The starting design is an 87-residue helical minibinder that lays its third helix along the catabolic L-serine/threonine dehydratase CHA1 of Saccharomyces cerevisiae, with support from its second helix. All structures and outcomes here are computed, and none has been checked by experiment.

Target sequence: SIVYNKTPLLRQFFPGKASAQFFLKYECLQPSGSFKSRGIGNLIMKSAIRIQKDGKRSPQVFASSGGNAGFAAATACQRLSLPCTVVVPTATKKRMVDKIRNTGAQVIVSGAYWKEADTFLKTNVMNKIDSQVIEPIYVHPFDNPDIWEGHSSMIDEIVQDLKSQHISVNKVKGIVCSVGGGGLYNGIIQGLERYGLADRIPIVGVETNGCHVFNTSLKIGQPVQFKKITSIATSLGTAVISNQTFEYARKYNTRSVVIEDKDVIETCLKYTHQFNMVIEPACGAALHLGYNTKILENALGSKLAADDIVIIIACGGSSNTIKDLEEALDSMRKKDTPVIEVADNFIFPEKNIVNLKSA

Starting binder: SDPEVQKRIDEFRKRVEEVWKKAQELFDKGNTEEALEILFDLYIEIMKFWEETGDLRFLDIAFEVLERILKLEEEAREKALEEWEKR

Here is the predicted structure of the unmutated complex.
Amino acid sequence: SIVYNKTPLLRQFFPGKASAQFFLKYECLQPSGSFKSRGIGNLIMKSAIRIQKDGKRSPQVFASSGGNAGFAAATACQRLSLPCTVVVPTATKKRMVDKIRNTGAQVIVSGAYWKEADTFLKTNVMNKIDSQVIEPIYVHPFDNPDIWEGHSSMIDEIVQDLKSQHISVNKVKGIVCSVGGGGLYNGIIQGLERYGLADRIPIVGVETNGCHVFNTSLKIGQPVQFKKITSIATSLGTAVISNQTFEYARKYNTRSVVIEDKDVIETCLKYTHQFNMVIEPACGAALHLGYNTKILENALGSKLAADDIVIIIACGGSSNTIKDLEEALDSMRKKDTPVIEVADNFIFPEKNIVNLKSA
Amino acid sequence: SDPEVQKRIDEFRKRVEEVWKKAQELFDKGNTEEALEILFDLYIEIMKFWEETGDLRFLDIAFEVLERILKLEEEAREKALEEWEKR
């Protein structure tokens, strides 16, 4: 595609005892450094075409994410020569603000967290454009069908790469992906559906403790909303999942795993040391299962044979440096707090609204 | 309307059809990446004239090219799926 790359599917050898064949889908090689290029690029292209067909106004793109979604929107717009404005929360790191600005996008800093930045974008930026000449394209970080469609293209590539490598898809015993708002997961499901594989290949959805909305929603049997997000994996740090994500997880053979922040950061640093690639905690959460196949086997409910294949989506991300990860790990080691019993952090939709506490 | 701008509009509309025909020939021969590249190069060239002039007719033409790019990408995926279903 003109807004995203075909990425490699390559054998990954993790140090230690071999138990299965791991293949990584290298979404870190996307133009924006993450899988977000696929879905957000697709949304922008399709929206621009619809705007041109419906009227005499030019498109402008608006996003409210200081992370991979905002950067993907800005990168796609740089590629397509479209105007882009990104509103980011006040806590957004300067490095990320600079990366978004360097694409040529306008960056506005407003709001303490995503929802406030999003509200400011809609009420103070988009609502005040000259609507006689400009038609806005709003980029949601994950909850849009055009985004899922774009993400699903990675499954087309995986199927083609398995065929070209003479690997039977029947050898694939699982796909591991991290889950934030569910956009990546939805795309993977839709791709698998296209090939008749969604009932056959289980997905292991990985989250970090403190932003494990998907896991909690599945345990309770209803979509939940967290009052507070406490995980360092900011790319997974949404208070809700897509309703579509919950529906797919109920329909298909999806498993849920929650990893502690410390373990994820150690995995990120280990992976960087061993393979010379910087990854962010969201990506590290999925890769952790490559280093810890017993966790993976427990989630799948079976032992993996030596010739079984597991695909891990290396979702990418560009929100942190090695220094950021080392500082976070060091900060965690210096906090000698009592073990806090995990409480469910959720808000039931519509009829069961409760105050949630972080675990 | 400005005769020089209208001349350039007419030239681009003709080029879109010429490049589209070439892109379809490349696509039919299996050269999908090259087909998309020549369409994208044309898209960007037209977008530069939109940015310079502010004339929406350039934007219209550019997005017609963008739509053809998406159609070729969809056809490539459909062909891959058809091959999969024959397995």

At the beginning of helix 3, binder Leu56 and Leu59 meet target Lys56 and Ser58. In the middle, binder Phe63, Leu66 and Leu70 cover a hydrophobic patch that includes target Met45, Ala48 and Ile49. At the far end, binder Trp84 nestles among target Val159, Val169, Tyr195 and Leu197. Each trial modifies the best binder so far, called the template.

Trial 1 makes the replacements Ile44Leu and Leu59Met, which are predicted to come out ahead of the starting design. Met59 keeps the contact with target Ser58 and also reaches target Pro59. On helix 2, position 44 only grazes target Arg79 and Ser81 with either side chain. The two contributions cannot be separated, and both replacements enter the template.

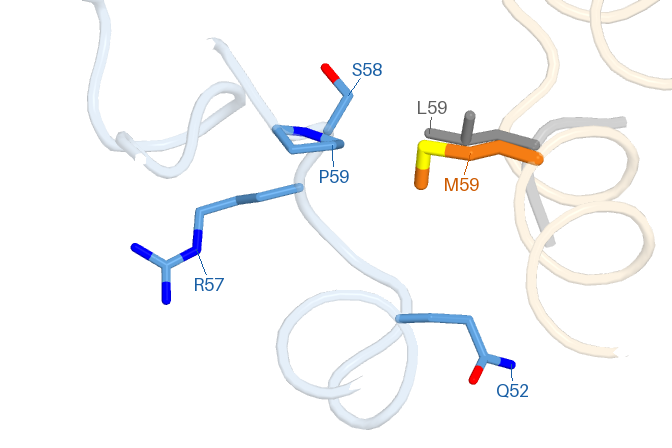
Leu59Met is shown near target Gln52, Ser58 and Pro59, with the old side chain gray, the new one orange and target residues blue. Each close-up shows one of several predicted models, with close polar atoms joined by dashes; a bond that most other predictions lack is treated as absent in the text.

Trial 2, the Glu33Tyr, Met59Leu and Asp60Glu variant, is expected to keep the template's affinity. Position 33 on helix 2 has no lasting target contact, Leu59 gives up target Pro59, and Glu60 touches target Gln52 more lightly than aspartate does. Helix 2 regains contacts with target Arg79 and Ser81, which may compensate. The template stays.

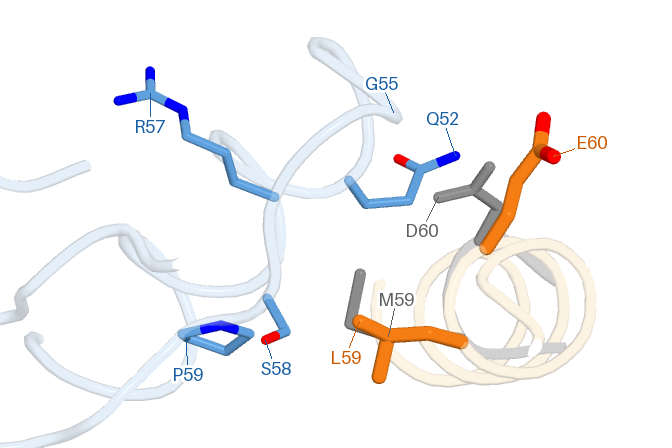
Met59Leu and Asp60Glu are shown beside target Gln52, Ser58 and Pro59.

Trial 3 combines Val16Leu, Met59Leu and Glu83Ala, and the modelled complex is about as tight as the template's. Position 16 on helix 1 is outside the interface. Ala83 loses glutamate's salt bridge to target Lys163, and Leu59 again lets go of target Pro59, so neither contact looks essential. Nothing is carried forward.

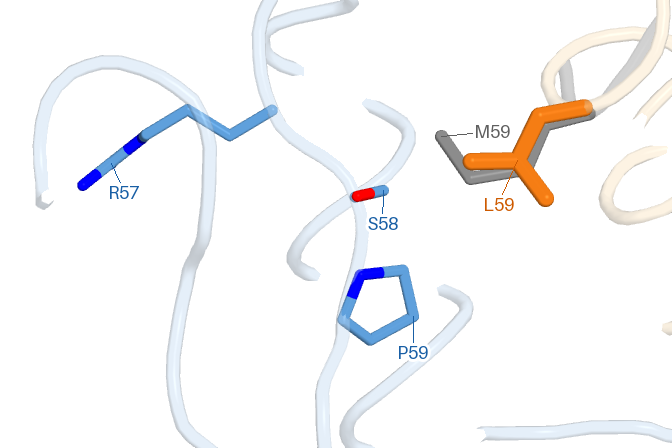
Met59Leu is shown with target Arg57, Ser58 and Pro59.

Given Leu56Phe and Met59Leu in trial 4, binding is expected to improve slightly. Where leucine meets only target Lys56, the broader phenyl ring lies along target Lys56, Arg57 and Ser58. That coverage may help, although position 59 changes too and loses target Pro59. Both replacements go into the template.

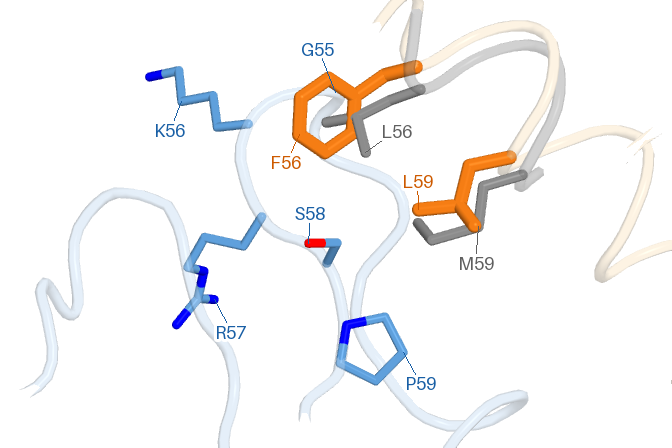
Leu56Phe and Met59Leu are shown along target Gly55 through Pro59.

In trial 5, Phe56Arg with Asp60Glu is predicted to be neutral for binding. Arginine trades some of the ring's surface contact for hydrogen bonds to the backbone of target Gly55, Lys56 and Arg57, plausibly a fair exchange at a loop. Glu60 just brushes target Gln52, whereas the template's Asp60 has no steady partner. The template is unchanged.

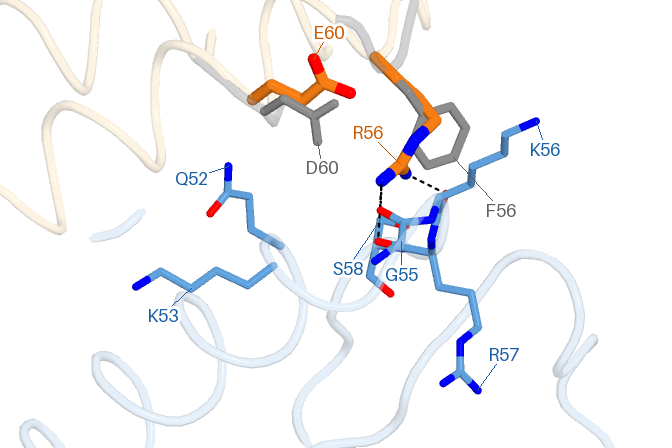
Phe56Arg and Asp60Glu are shown near target Gln52 and Gly55 through Ser58.

Swapping in Phe56Leu and Leu81Tyr for trial 6 is predicted to leave an equally good binder. Leu56 retreats to target Lys56 alone. Late in helix 3, Tyr81 loses leucine's contact with target Arg194 but stays against target Tyr195 and adds a backbone hydrogen bond to it. The effects may cancel or simply be small, and neither replacement is kept.

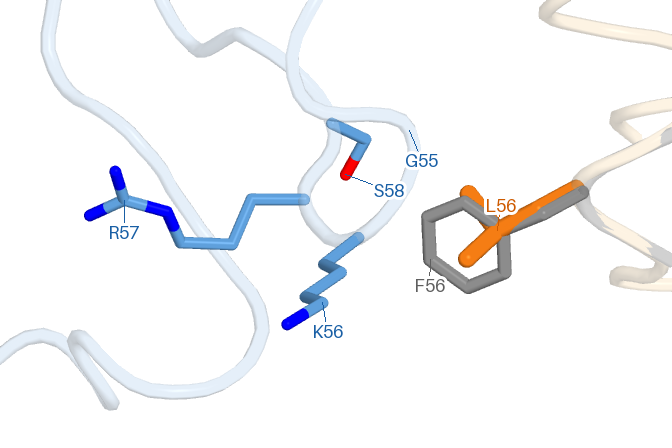
Phe56Leu is shown beside target Gly55 through Ser58.

Trial 7 pairs Phe56Glu with Glu67Leu, and by prediction it should come out far behind the template. Glu56 makes only glancing contact with target Gln52 and Ser58, and binder Trp50 and Leu59 both come away from that serine. Leu67, in the middle of helix 3, still rests against target Ile49. A carboxylate can neither cover the loop like a ring nor donate hydrogen bonds like arginine, which may explain the drop, but removing the acid near target Lys53 could also contribute. The pair is discarded.

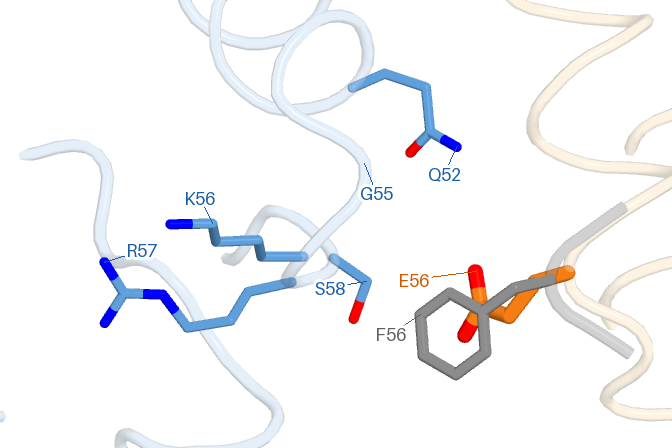
Phe56Glu is shown with target Gln52 and Gly55 through Ser58.

Trial 8, the Phe56Met variant, is expected to retain the template's affinity. Methionine holds target Lys56 and Arg57 while losing Ser58. As a single replacement, it suggests that a flexible hydrophobic chain can stand in for the ring. The template keeps Phe56.

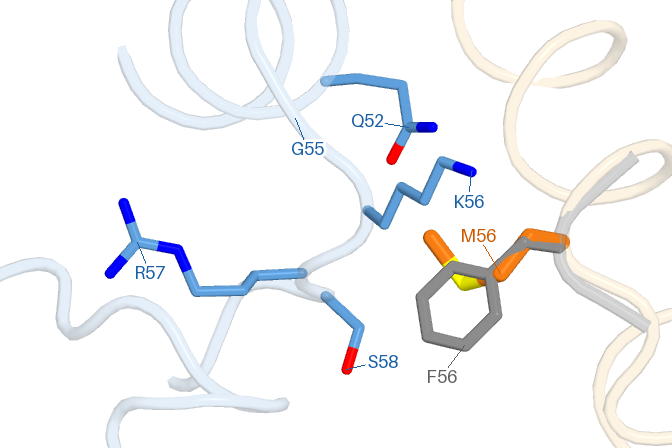
Phe56Met is shown beside target Lys56, Arg57 and Ser58.

Trial 9 brings together Glu33Arg, Phe56Leu and Asp60Glu, and the modelled complex is less tight than the template's. Arg33 finds no steady partner, Leu56 covers less of the loop, and Glu60 settles against target Gln52. Far away, binder Trp84 loses target Val169. Leu56 and Glu60 each appear in neutral variants too, so the cause is unclear. The template stays.

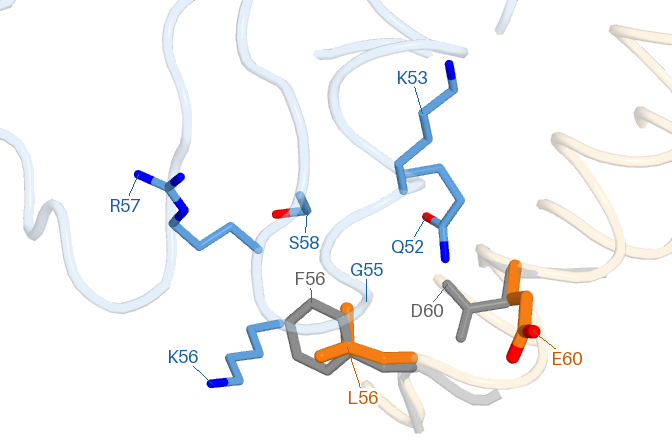
Phe56Leu and Asp60Glu are shown near target Gln52, Lys53 and Lys56.

With Phe56Leu and Asp60Lys in trial 10, computed binding is slightly improved. Leu56 again meets only target Lys56, while Lys60 skims target Gln52 and Lys53 where aspartate has no steady contact. These contacts do not explain the gain, especially with two lysines now near each other. This variant becomes the template.

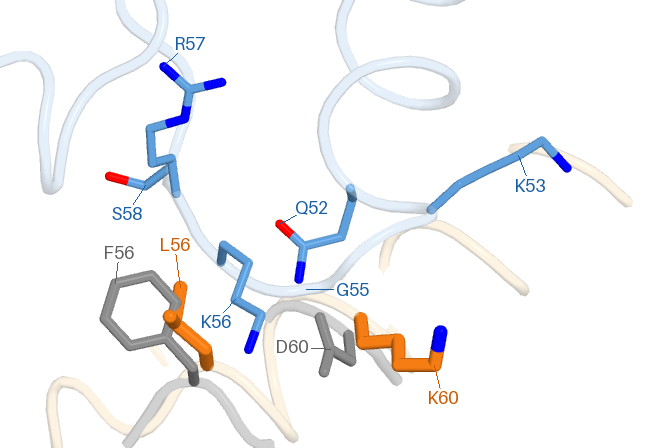
Phe56Leu and Asp60Lys are shown near target Gln52, Lys53 and Lys56.

In trial 11, Lys60Arg, Leu70Phe and Ala80Val are together predicted to be neutral. Arg60 leans more fully on target Gln52, and Phe70 covers the same target Met45, Lys46 and Ile49 as leucine. Late in helix 3, Val80 meets target Gln160 and Tyr195, where alanine hardly reaches the tyrosine. Binder Arg77 loses its salt bridge to target Asp156, perhaps offsetting the added contact. None is retained.

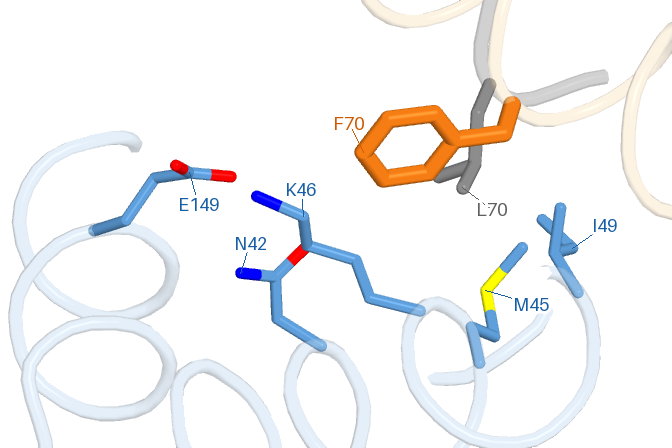
Leu70Phe is shown against target Met45, Lys46 and Ile49.

Introducing Lys60Arg, Leu70Met and Ala80Val in trial 12 is expected to leave binding about as good as the template's. Arg60 now hydrogen bonds to the backbone of target Gly55, and Val80 behaves as in the previous trial. Met70 preserves leucine's partners, suggesting that this patch accepts several hydrophobic shapes. The template stands.

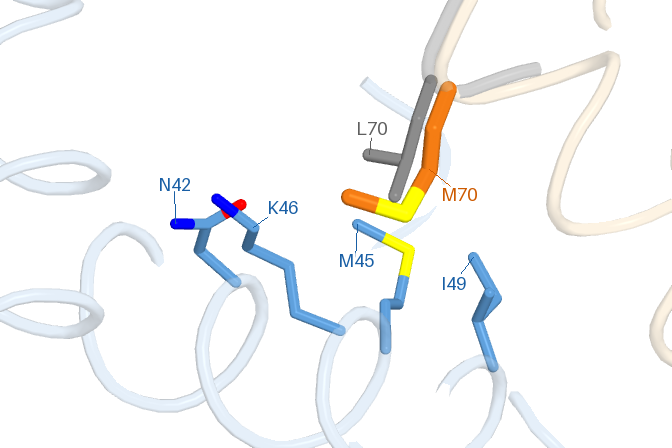
Leu70Met is shown against target Asn42, Met45, Lys46 and Ile49.

Trial 13 makes Phe40Ala, Glu67Leu and Leu70Gln, a set predicted to fall behind the template. Ala40 on helix 2 still touches target Ile2, though with a much smaller side chain. Leu67 forfeits the salt bridge to target Lys53 and most of its contact with target Ile49. Polar Gln70 keeps target Ile49 but loses Met45 and Lys46. Weaker hydrophobic coverage and the lost charge pair are both plausible causes, and the set is dropped.

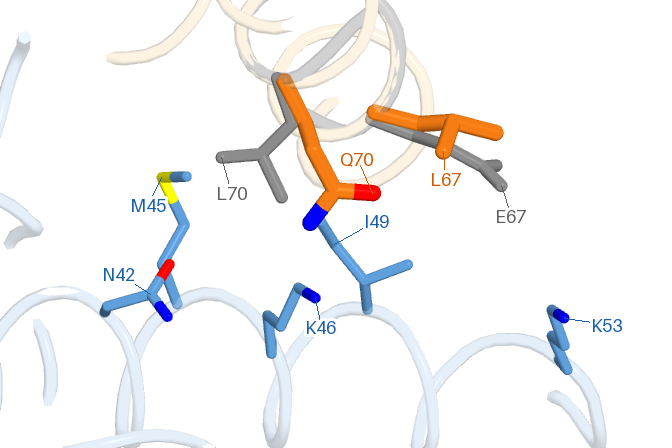
Leu70Gln and Glu67Leu are shown with target Met45, Lys46, Ile49 and Lys53.

Trial 14, the Val19Leu, Lys60Arg and Ala80Val variant, is expected to match the template's affinity. Position 19 on helix 1 stays clear of the target, Arg60 rests on target Gln52, and Val80 reaches target Val159, Gln160 and Tyr195. Meanwhile, binder Leu70 loses target Ile49 and binder Arg77 leaves target Arg194, so gains and losses may balance. The template is kept.

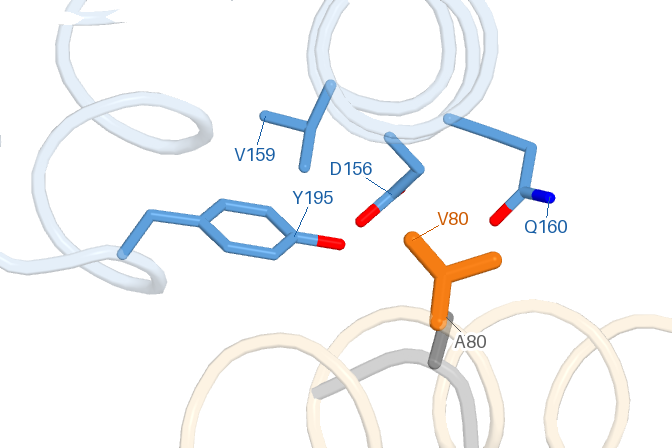
Ala80Val is shown among target Asp156, Val159, Gln160 and Tyr195.

The best design overall comes from trial 10. It differs from the start only by Ile44Leu and Asp60Lys, yet is predicted to bind far better. Both side chains lie at the fringe of the interface, and neither replacement is tried alone, so the source of that large gain remains uncertain.

Final binder: SDPEVQKRIDEFRKRVEEVWKKAQELFDKGNTEEALEILFDLYLEIMKFWEETGDLRFLKIAFEVLERILKLEEEAREKALEEWEKR

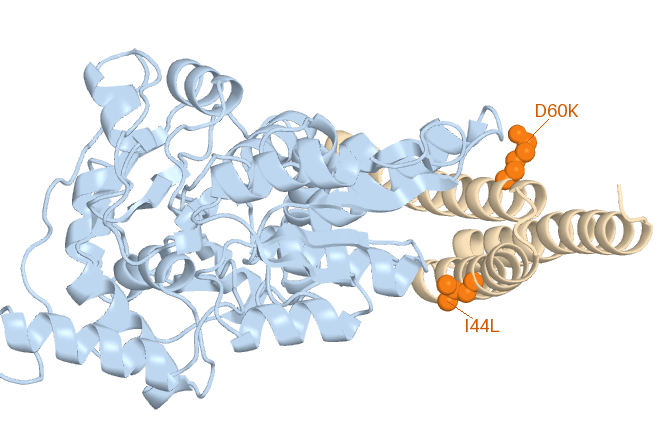
The whole final complex is shown with the target pale blue, the binder pale orange and side chains that differ from the start as orange spheres.

For this target, the predictions favor a long helix joining two hydrophobic sites. Binder Phe63, Leu66 and Leu70 cover the patch around target Met45 and Ile49, while binder Leu81 and Trp84 occupy the site around target Tyr195. From helix 2, binder Tyr43 hydrogen bonds to the backbone of target Leu80. The case for most of these rests on their modelled contacts, since only positions 70 and 81 are varied.

On the binder, position 70 suits a sizeable hydrophobe such as leucine, phenylalanine or methionine. Position 56 accepts those same residues, or an arginine that can bond to the target loop's backbone. The favored design also has Leu44, Lys60, and Glu67 paired with target Lys53. The predictions argue against glutamate at 56, leucine at 67 and the pairing of Ala40 with Gln70, with the caution that each is seen only alongside other replacements.